Q: What surface of the target does the binder cover?

A: The binder, a nanobody, lies across a patch of strands and flanking helices on holo-ACP synthase from Bradyrhizobium. The patch mixes charged and hydrophobic side chains. Every structure and outcome here is computed, and none is measured.

Q: The target sequence is: MKRRGIRYLERLFTANEIDAGTNRRDAAGFFARRFAAKEACAKALGTGITGRVGWHDIDISTDGLGAPKIALSGGALRRARRLAPKDSKISAHVSFTTARGICLAIVVVEATAVSIERIS

The starting nanobody is: QVQLQESGGGLVQAGGSLRLSCAASGNTSRISITGWYRQAPGKERELVASIYSDGSTYYADSVKGRFTISRDNAKNTVYLQMNSLKPEDTAVYYCAAMEVVGPGYRPLYPRDYDYWGQGTQVTVSS

In silico complex, binder last:
Amino acid sequence: MKRRGIRYLERLFTANEIDAGTNRRDAAGFFARRFAAKEACAKALGTGITGRVGWHDIDISTDGLGAPKIALSGGALRRARRLAPKDSKISAHVSFTTARGICLAIVVVEATAVSIERIS
Amino acid sequence: QVQLQESGGGLVQAGGSLRLSCAASGNTSRISITGWYRQAPGKERELVASIYSDGSTYYADSVKGRFTISRDNAKNTVYLQMNSLKPEDTAVYYCAAMEVVGPGYRPLYPRDYDYWGQGTQVTVSS
């Protein structure tokens, strides 16, 4: 029973996400929000979830204040770097909102120029 | 692309010491996490120790107090100092590294790592 549910979750979610969501009272809502965020992230990268940008390349967590956070690795990060200017800094941000029983996730992936310190 | 090369393995008597090195080359400035894994015959590959770009470290319970992970940024090399070695420490030791952008993510599974070395054998005899 547990093993079958874990297999479905392991296809879509990182170990961190599964550990955070397992045995929660609202586990379905917990994972639905993360699923929506991963979809939004893949769309921001211009690919959707593919062989190059996988479900496990995107990790959704919360900080100590409960704010949602997003981490990129593997294929998702490689894709972000291919879109970004050389030597830019990659960052990503996530937000959730729920209205009328619908969960909306918004992900922004950005590249910013790295400042060069000048000698006076 | 990052390449990892382990060195320092070998045969040592129980109670002895070895220092493993993991030299990184290529685009190493992006590496966020470097870890040492080991695999004994017939067992799964297990995390031994890891070091993050901010200097924080993690150790498996079985090696705490005996092993120390450290980094030399000038040489792009991560070390694993292994003291008070026991026969059960016998394994192939692998260096692994990954890049992560965003908040700290503790990778538990070998599949999470982007780069792997070829491994170095450590054998601890009685």

How do they meet?

A: Mostly through the binder's CDR3 loop. Its V101 makes a backbone-to-backbone hydrogen bond with target L72 and rests against target L77 and I90. Binder E99 and D114 form salt bridges with target R81 and R78, respectively. Numbering is sequential along each chain, with no antibody scheme. Every swap is in the binder, and each round is compared with the best design so far, the parent sequence.

Q: What happens with R106->K, Y109->F and R111->F?

A: The design ranks far lower. In the parent, these CDR3 residues graze target N16, lean on target A15 and brush target H56, respectively. The variant has no reliable placement, and such light contacts do not explain so large a drop.

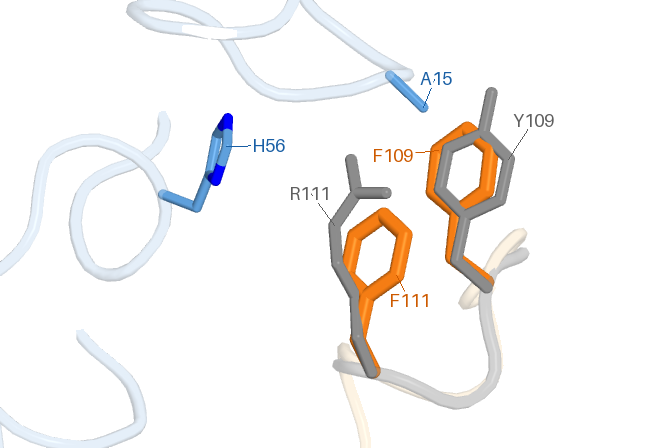
R111->F and Y109->F are overlaid on the parent's pose near target A15 and H56, with old side chains gray, new ones orange and target residues blue. Dashes in these pictures mark polar contacts in a single prediction; only those that persist from model to model count as bonds in the text.

Q: And Y109->A with R111->L?

A: This pair is expected to hurt badly, leaving the binding geometry uncertain. Alanine removes the ring that meets target A15, and leucine removes a charge near target H56. Both rounds so far alter positions 109 and 111, so either could matter.

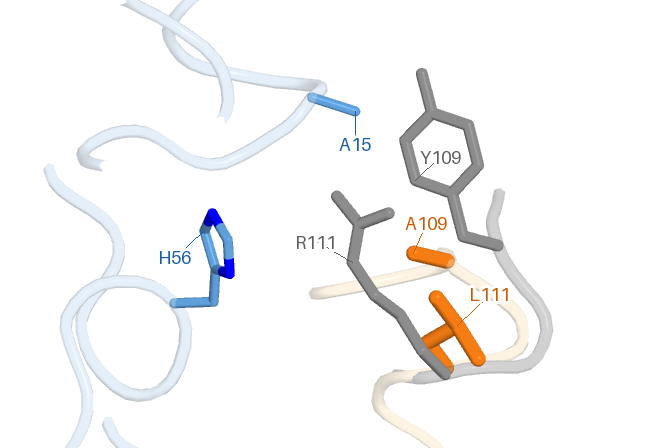
R111->L and Y109->A are overlaid on the parent's pose beside target A15 and H56.

Q: How about M98->L and Y105->H?

A: That ranks higher and becomes the parent sequence. In CDR3, M98 only skims target S73, whereas L98 settles against it. H105 keeps the tyrosine's contacts with target T14 and D59. Branched leucine may fit more snugly, or the smaller ring may suit its polar neighbors, but the effects cannot be separated.

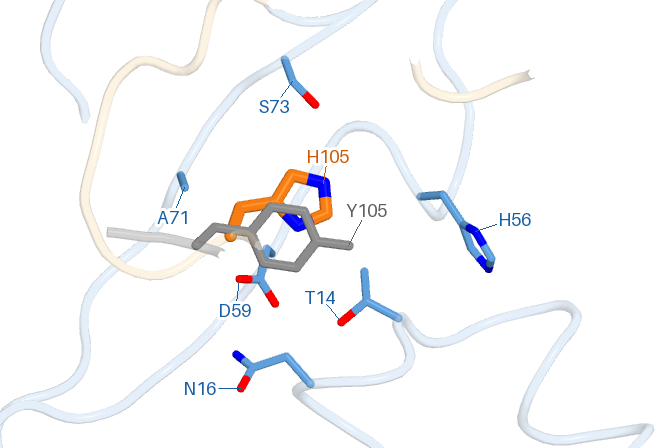
Y105->H is shown with target T14, N16 and D59.

Q: What do Y109->R, D112->K and D114->N do?

A: They rank much lower, with no dependable pose. In this parent, Y109 lies against target H56, which D112 also grazes, and D114 pairs with target R78. Removing two acids and adding two bases plausibly costs that salt bridge and makes CDR3 too positive for the target's nearby arginines.

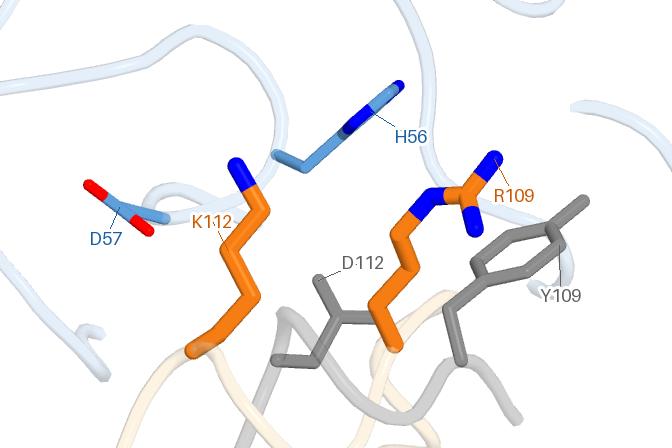
D112->K and Y109->R appear with target H56 and D57.

Q: What about V101->T with G104->S?

A: These are expected to hurt greatly, and the model cannot place the variant with confidence. Threonine resembles valine in shape but would bring a hydroxyl to the greasy target pair L77 and I90. Serine could also constrain the loop where G104 passes target N16 and D59.

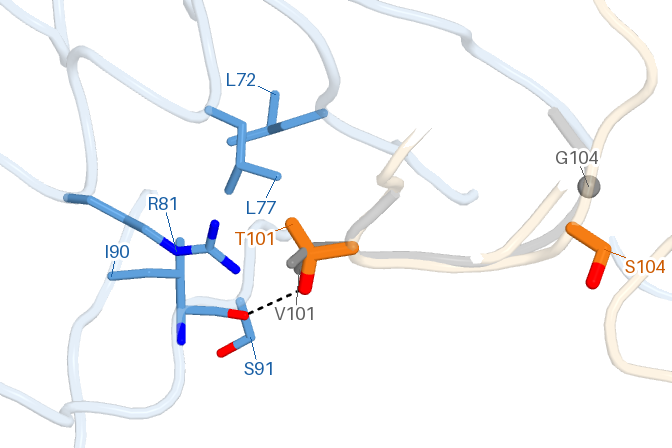
V101->T and G104->S are shown with target L72, L77 and I90.

Q: How do S56->R, L108->R and Y109->R fare?

A: They rank higher, and all three are carried forward. L108 scarcely reaches target A15, but R108 lies against it and forms a salt bridge with target D19. R109 keeps the contact with target H56 and adds a hydrogen bond to it. Binder position 56, in CDR2, has no consistent contact before or after, so the new polar bonds are the likelier explanation. Y109->R is evidently acceptable here, which casts suspicion on its earlier partners, D112->K and D114->N.

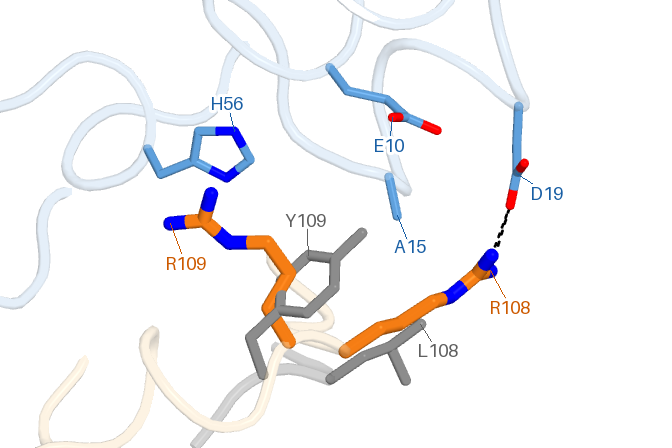
Y109->R and L108->R appear with target A15, D19 and H56.

Q: And V101->T with H105->R?

A: The variant ranks far lower and has no trustworthy pose. A second drop with threonine suggests that target L77 and I90 prefer a nonpolar partner. However, arginine also replaces the compact ring against target T14 and D59, so the blame may be shared.

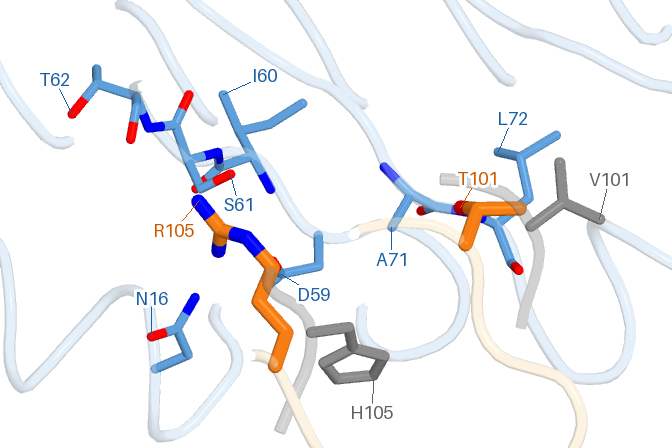
V101->T and H105->R are overlaid on the parent's pose near target D59, S61 and L72.

Q: What comes of R30->I and P103->I?

A: They are expected to hurt severely, and no clear pose emerges. R30, in CDR1, rests against target R81 despite their like charges, while P103 meets target K69. Isoleucine lacks arginine's reach and proline's backbone restraint, and either loss might unsettle the fit.

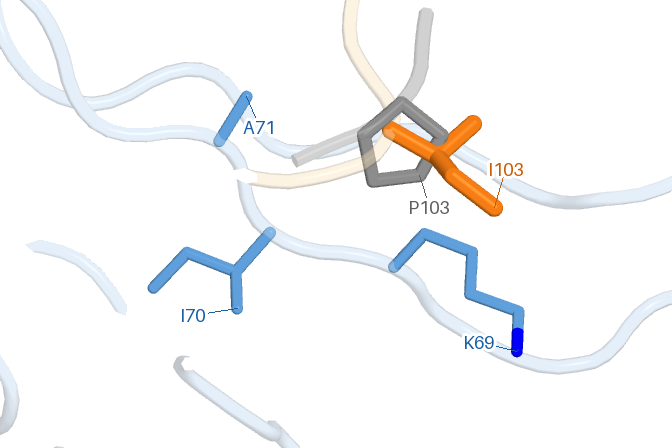
P103->I is shown with target K69, I70 and A71.

Q: What about L98->Y and G102->L?

A: This round ranks much lower, with the placement unresolved. Both swaps add bulk, one against target S73 and one where glycine slips past target I70 and A71. Crowding along that strand is a reasonable guess.

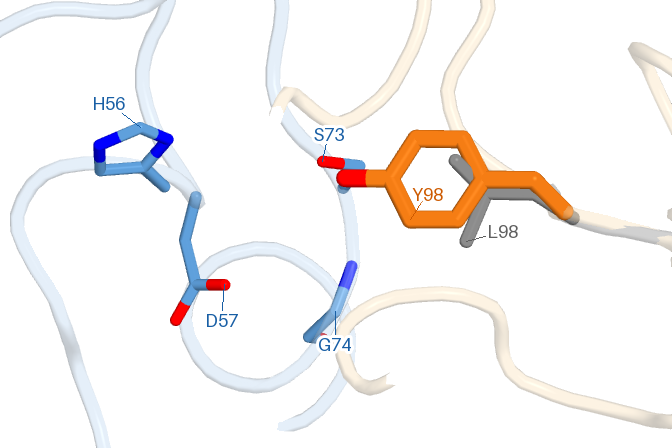
L98->Y is overlaid on the parent's pose near target H56, S73 and G74.

Q: And E99->L with H105->R?

A: The pair is expected to hurt a great deal, and its contacts cannot be read reliably. E99 lies on target L77 and pairs with target R81; leucine could supply the packing but not the charge. Replacing H105 beside target T14 and D59 may contribute too.

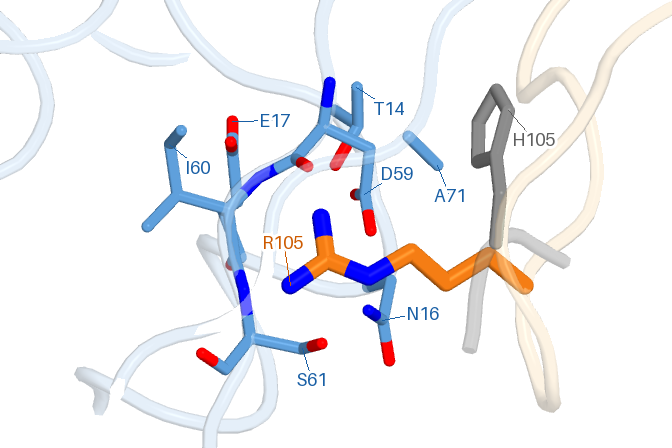
H105->R is overlaid on the parent's pose near target T14, N16 and D59.

Q: How does L98->A with H105->Y do?

A: It ranks lower. Alanine loses leucine's contact with target S73. Tyrosine keeps target T14 and D59 and also reaches target N16 and A71, while binder R108 gains a hydrogen bond to that asparagine. Extra contacts therefore need not mean a better design. L98 with H105 again comes out ahead, though only as a pair.

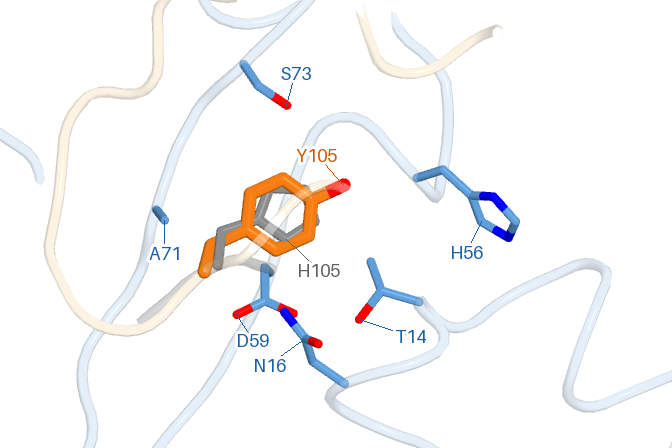
H105->Y appears with target T14, N16, D59 and A71.

Q: What happens with V101->F and R108->K?

A: The result ranks far lower and lacks a convincing pose. Phenylalanine is hydrophobic but may be too large for valine's place by target L77 and I90, straining the backbone bond to target L72. Lysine keeps the charge facing target D19, though with different hydrogen-bonding geometry.

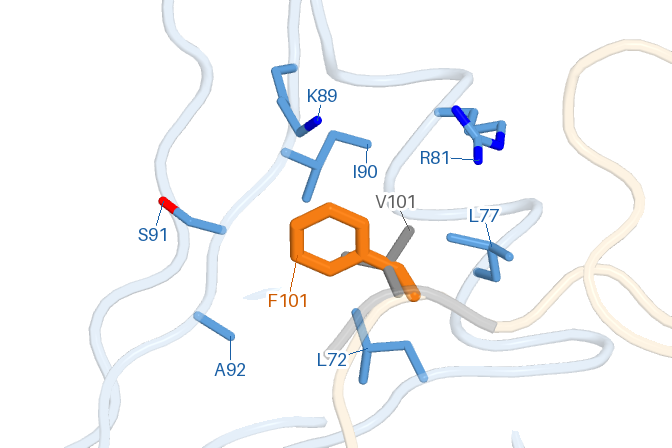
V101->F is shown with target L72, L77 and I90.

Q: And G102->H with D114->S?

A: Together they are expected to hurt badly, leaving the pose in doubt. Histidine adds a ring where glycine skirts target I70 and A71, and serine cannot form the salt bridge with target R78. Either could account for the drop.

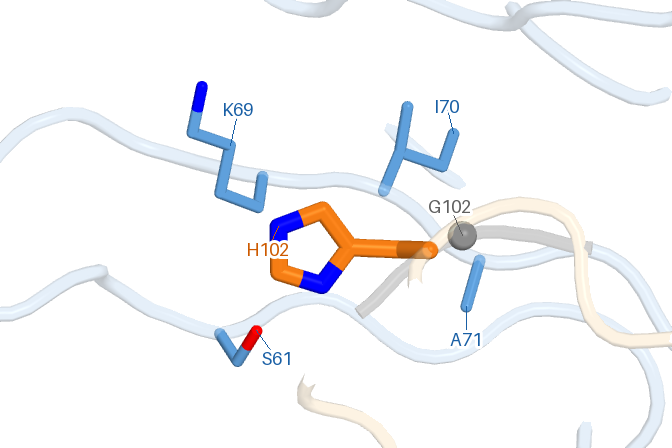
G102->H appears with target S61, K69, I70 and A71.

Q: What about R30->E and G102->A?

A: That ranks much lower, with no settled placement. Glutamate looks attractive opposite target R81, yet no benefit shows in this pairing. Even a methyl group may be too much beside target I70 and A71, or the packing of binder R30 may matter more than its charge suggests.

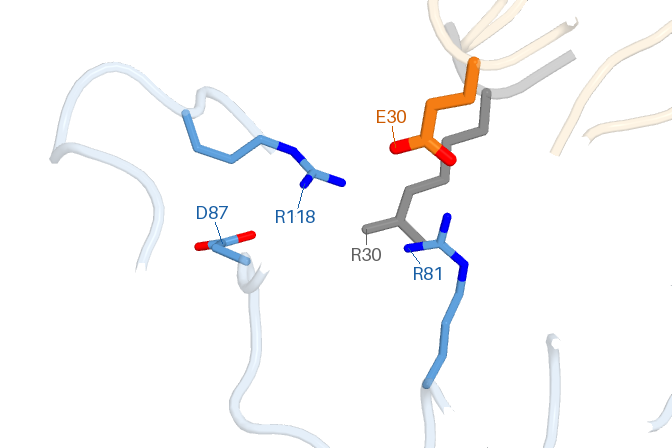
R30->E is shown with target R81, D87 and R118.

Q: How do R30->K and E99->D compare?

A: They rank lower. K30 still leans on target R81, and D99 retains both the salt bridge to it and the contact with target L77. The contacts do not explain the decline, although shorter side chains might make them less comfortably.

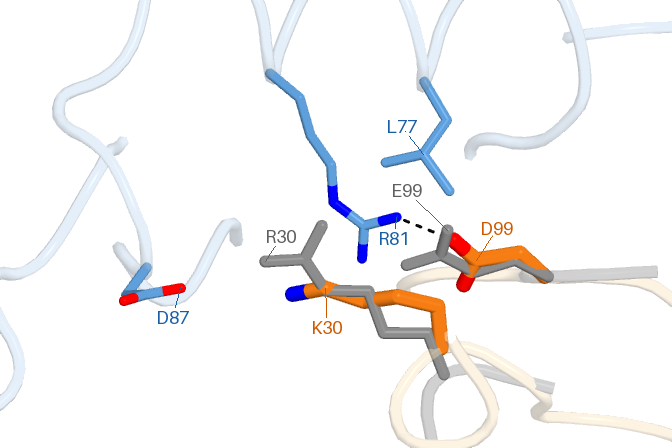
E99->D and R30->K appear with target L77, R81 and D87.

Q: What do V100->A, H105->R and R109->T give?

A: A design that ranks far lower and cannot be positioned reliably. V100 lightly touches target A71, L72, S73 and L77, and alanine offers less surface there. Threonine is probably too short to copy the R109 hydrogen bond to target H56. H105->R again accompanies a large drop, but never appears alone.

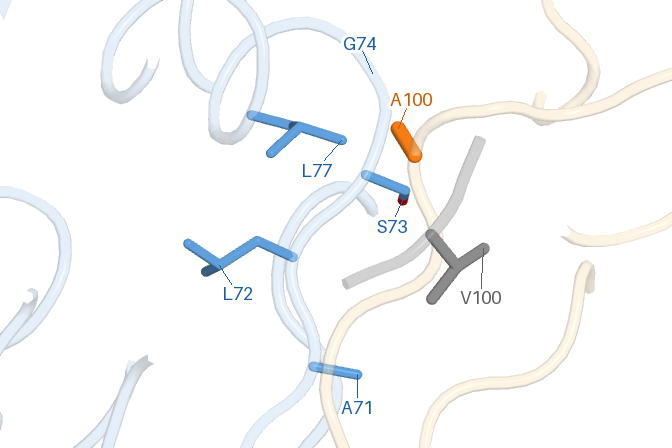
V100->A is overlaid on the parent's pose near target A71, L72, S73 and L77.

Q: And N27->D with G104->L?

A: These are expected to help, and both join the parent sequence. Position 27, in CDR1, has no lasting target contact either way. L104 has none either, giving up the backbone hydrogen bond that G104 makes to target N16 in the parent. Elsewhere, binder P103 gains contact with target A71 and binder H105 with target N16, while binder L98 leaves target S73. The benefit may be indirect, through loop shape or overall charge. Tolerance of leucine here also points toward V101->T as the problem in its round with G104->S.

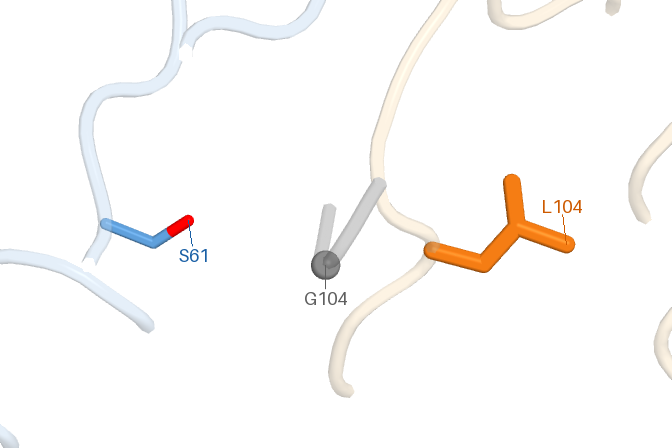
G104->L is shown with target S61.

Q: What about G102->M, P103->Q and R108->Y?

A: They rank much lower, without a credible pose. Methionine adds bulk by target I70 and A71, and glutamine replaces the proline resting on target K69 and A71. In this parent, R108 only brushes target H56, D59 and S73, so the glycine and proline swaps seem the stronger suspects.

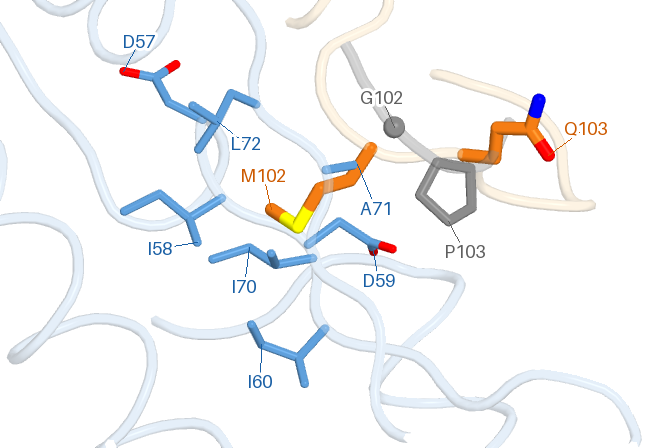
G102->M and P103->Q are overlaid on the parent's pose near target D59, I70 and A71.

Q: Which design is best overall?

A: The one carrying N27->D, S56->R, M98->L, G104->L, Y105->H, L108->R and Y109->R. It ranks far higher than the start, and its interface is predicted with moderate confidence.

Its sequence is: QVQLQESGGGLVQAGGSLRLSCAASGDTSRISITGWYRQAPGKERELVASIYSDGRTYYADSVKGRFTISRDNAKNTVYLQMNSLKPEDTAVYYCAALEVVGPLHRPRRPRDYDYWGQGTQVTVSS

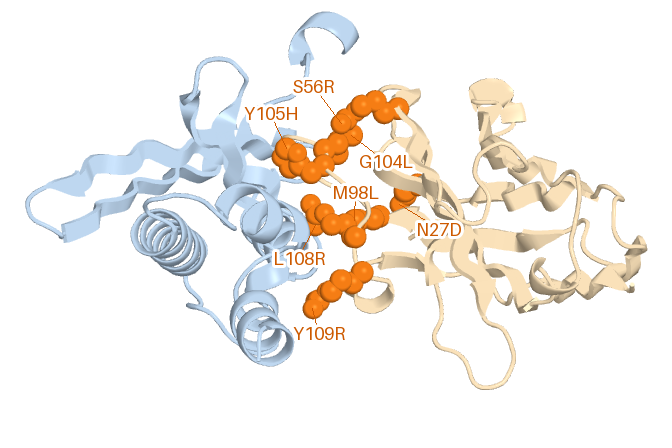
The whole final complex shows the target in pale blue and the binder in pale orange, with side chains that differ from the start as orange spheres.

Q: So what does this target want from a binder?

A: The predictions favor a compact hydrophobic side chain at binder position 101, with valine against target L77 and I90 and its backbone bonded to target L72. Next to it, they favor glycine at 102 and proline at 103, running along target K69 to A71. Acidic E99 and D114 meet target R81 and R78, and binder R30 also rests on R81.

On the other side of the patch, the favored side chains are polar or basic. In the best design, H105 touches target N16 and hydrogen-bonds to target S61, and R109 hydrogen-bonds to target H56. Target D19 pairs with binder R106 in place of R108, a reminder that unchanged residues can trade roles.

The predictions disfavor designs with a polar or bulky residue at 101, a side chain at 102, arginine at 105, a much smaller or larger residue than leucine at 98, or no acid at 99 or 114. Because every round combines swaps, each of these preferences remains an inference.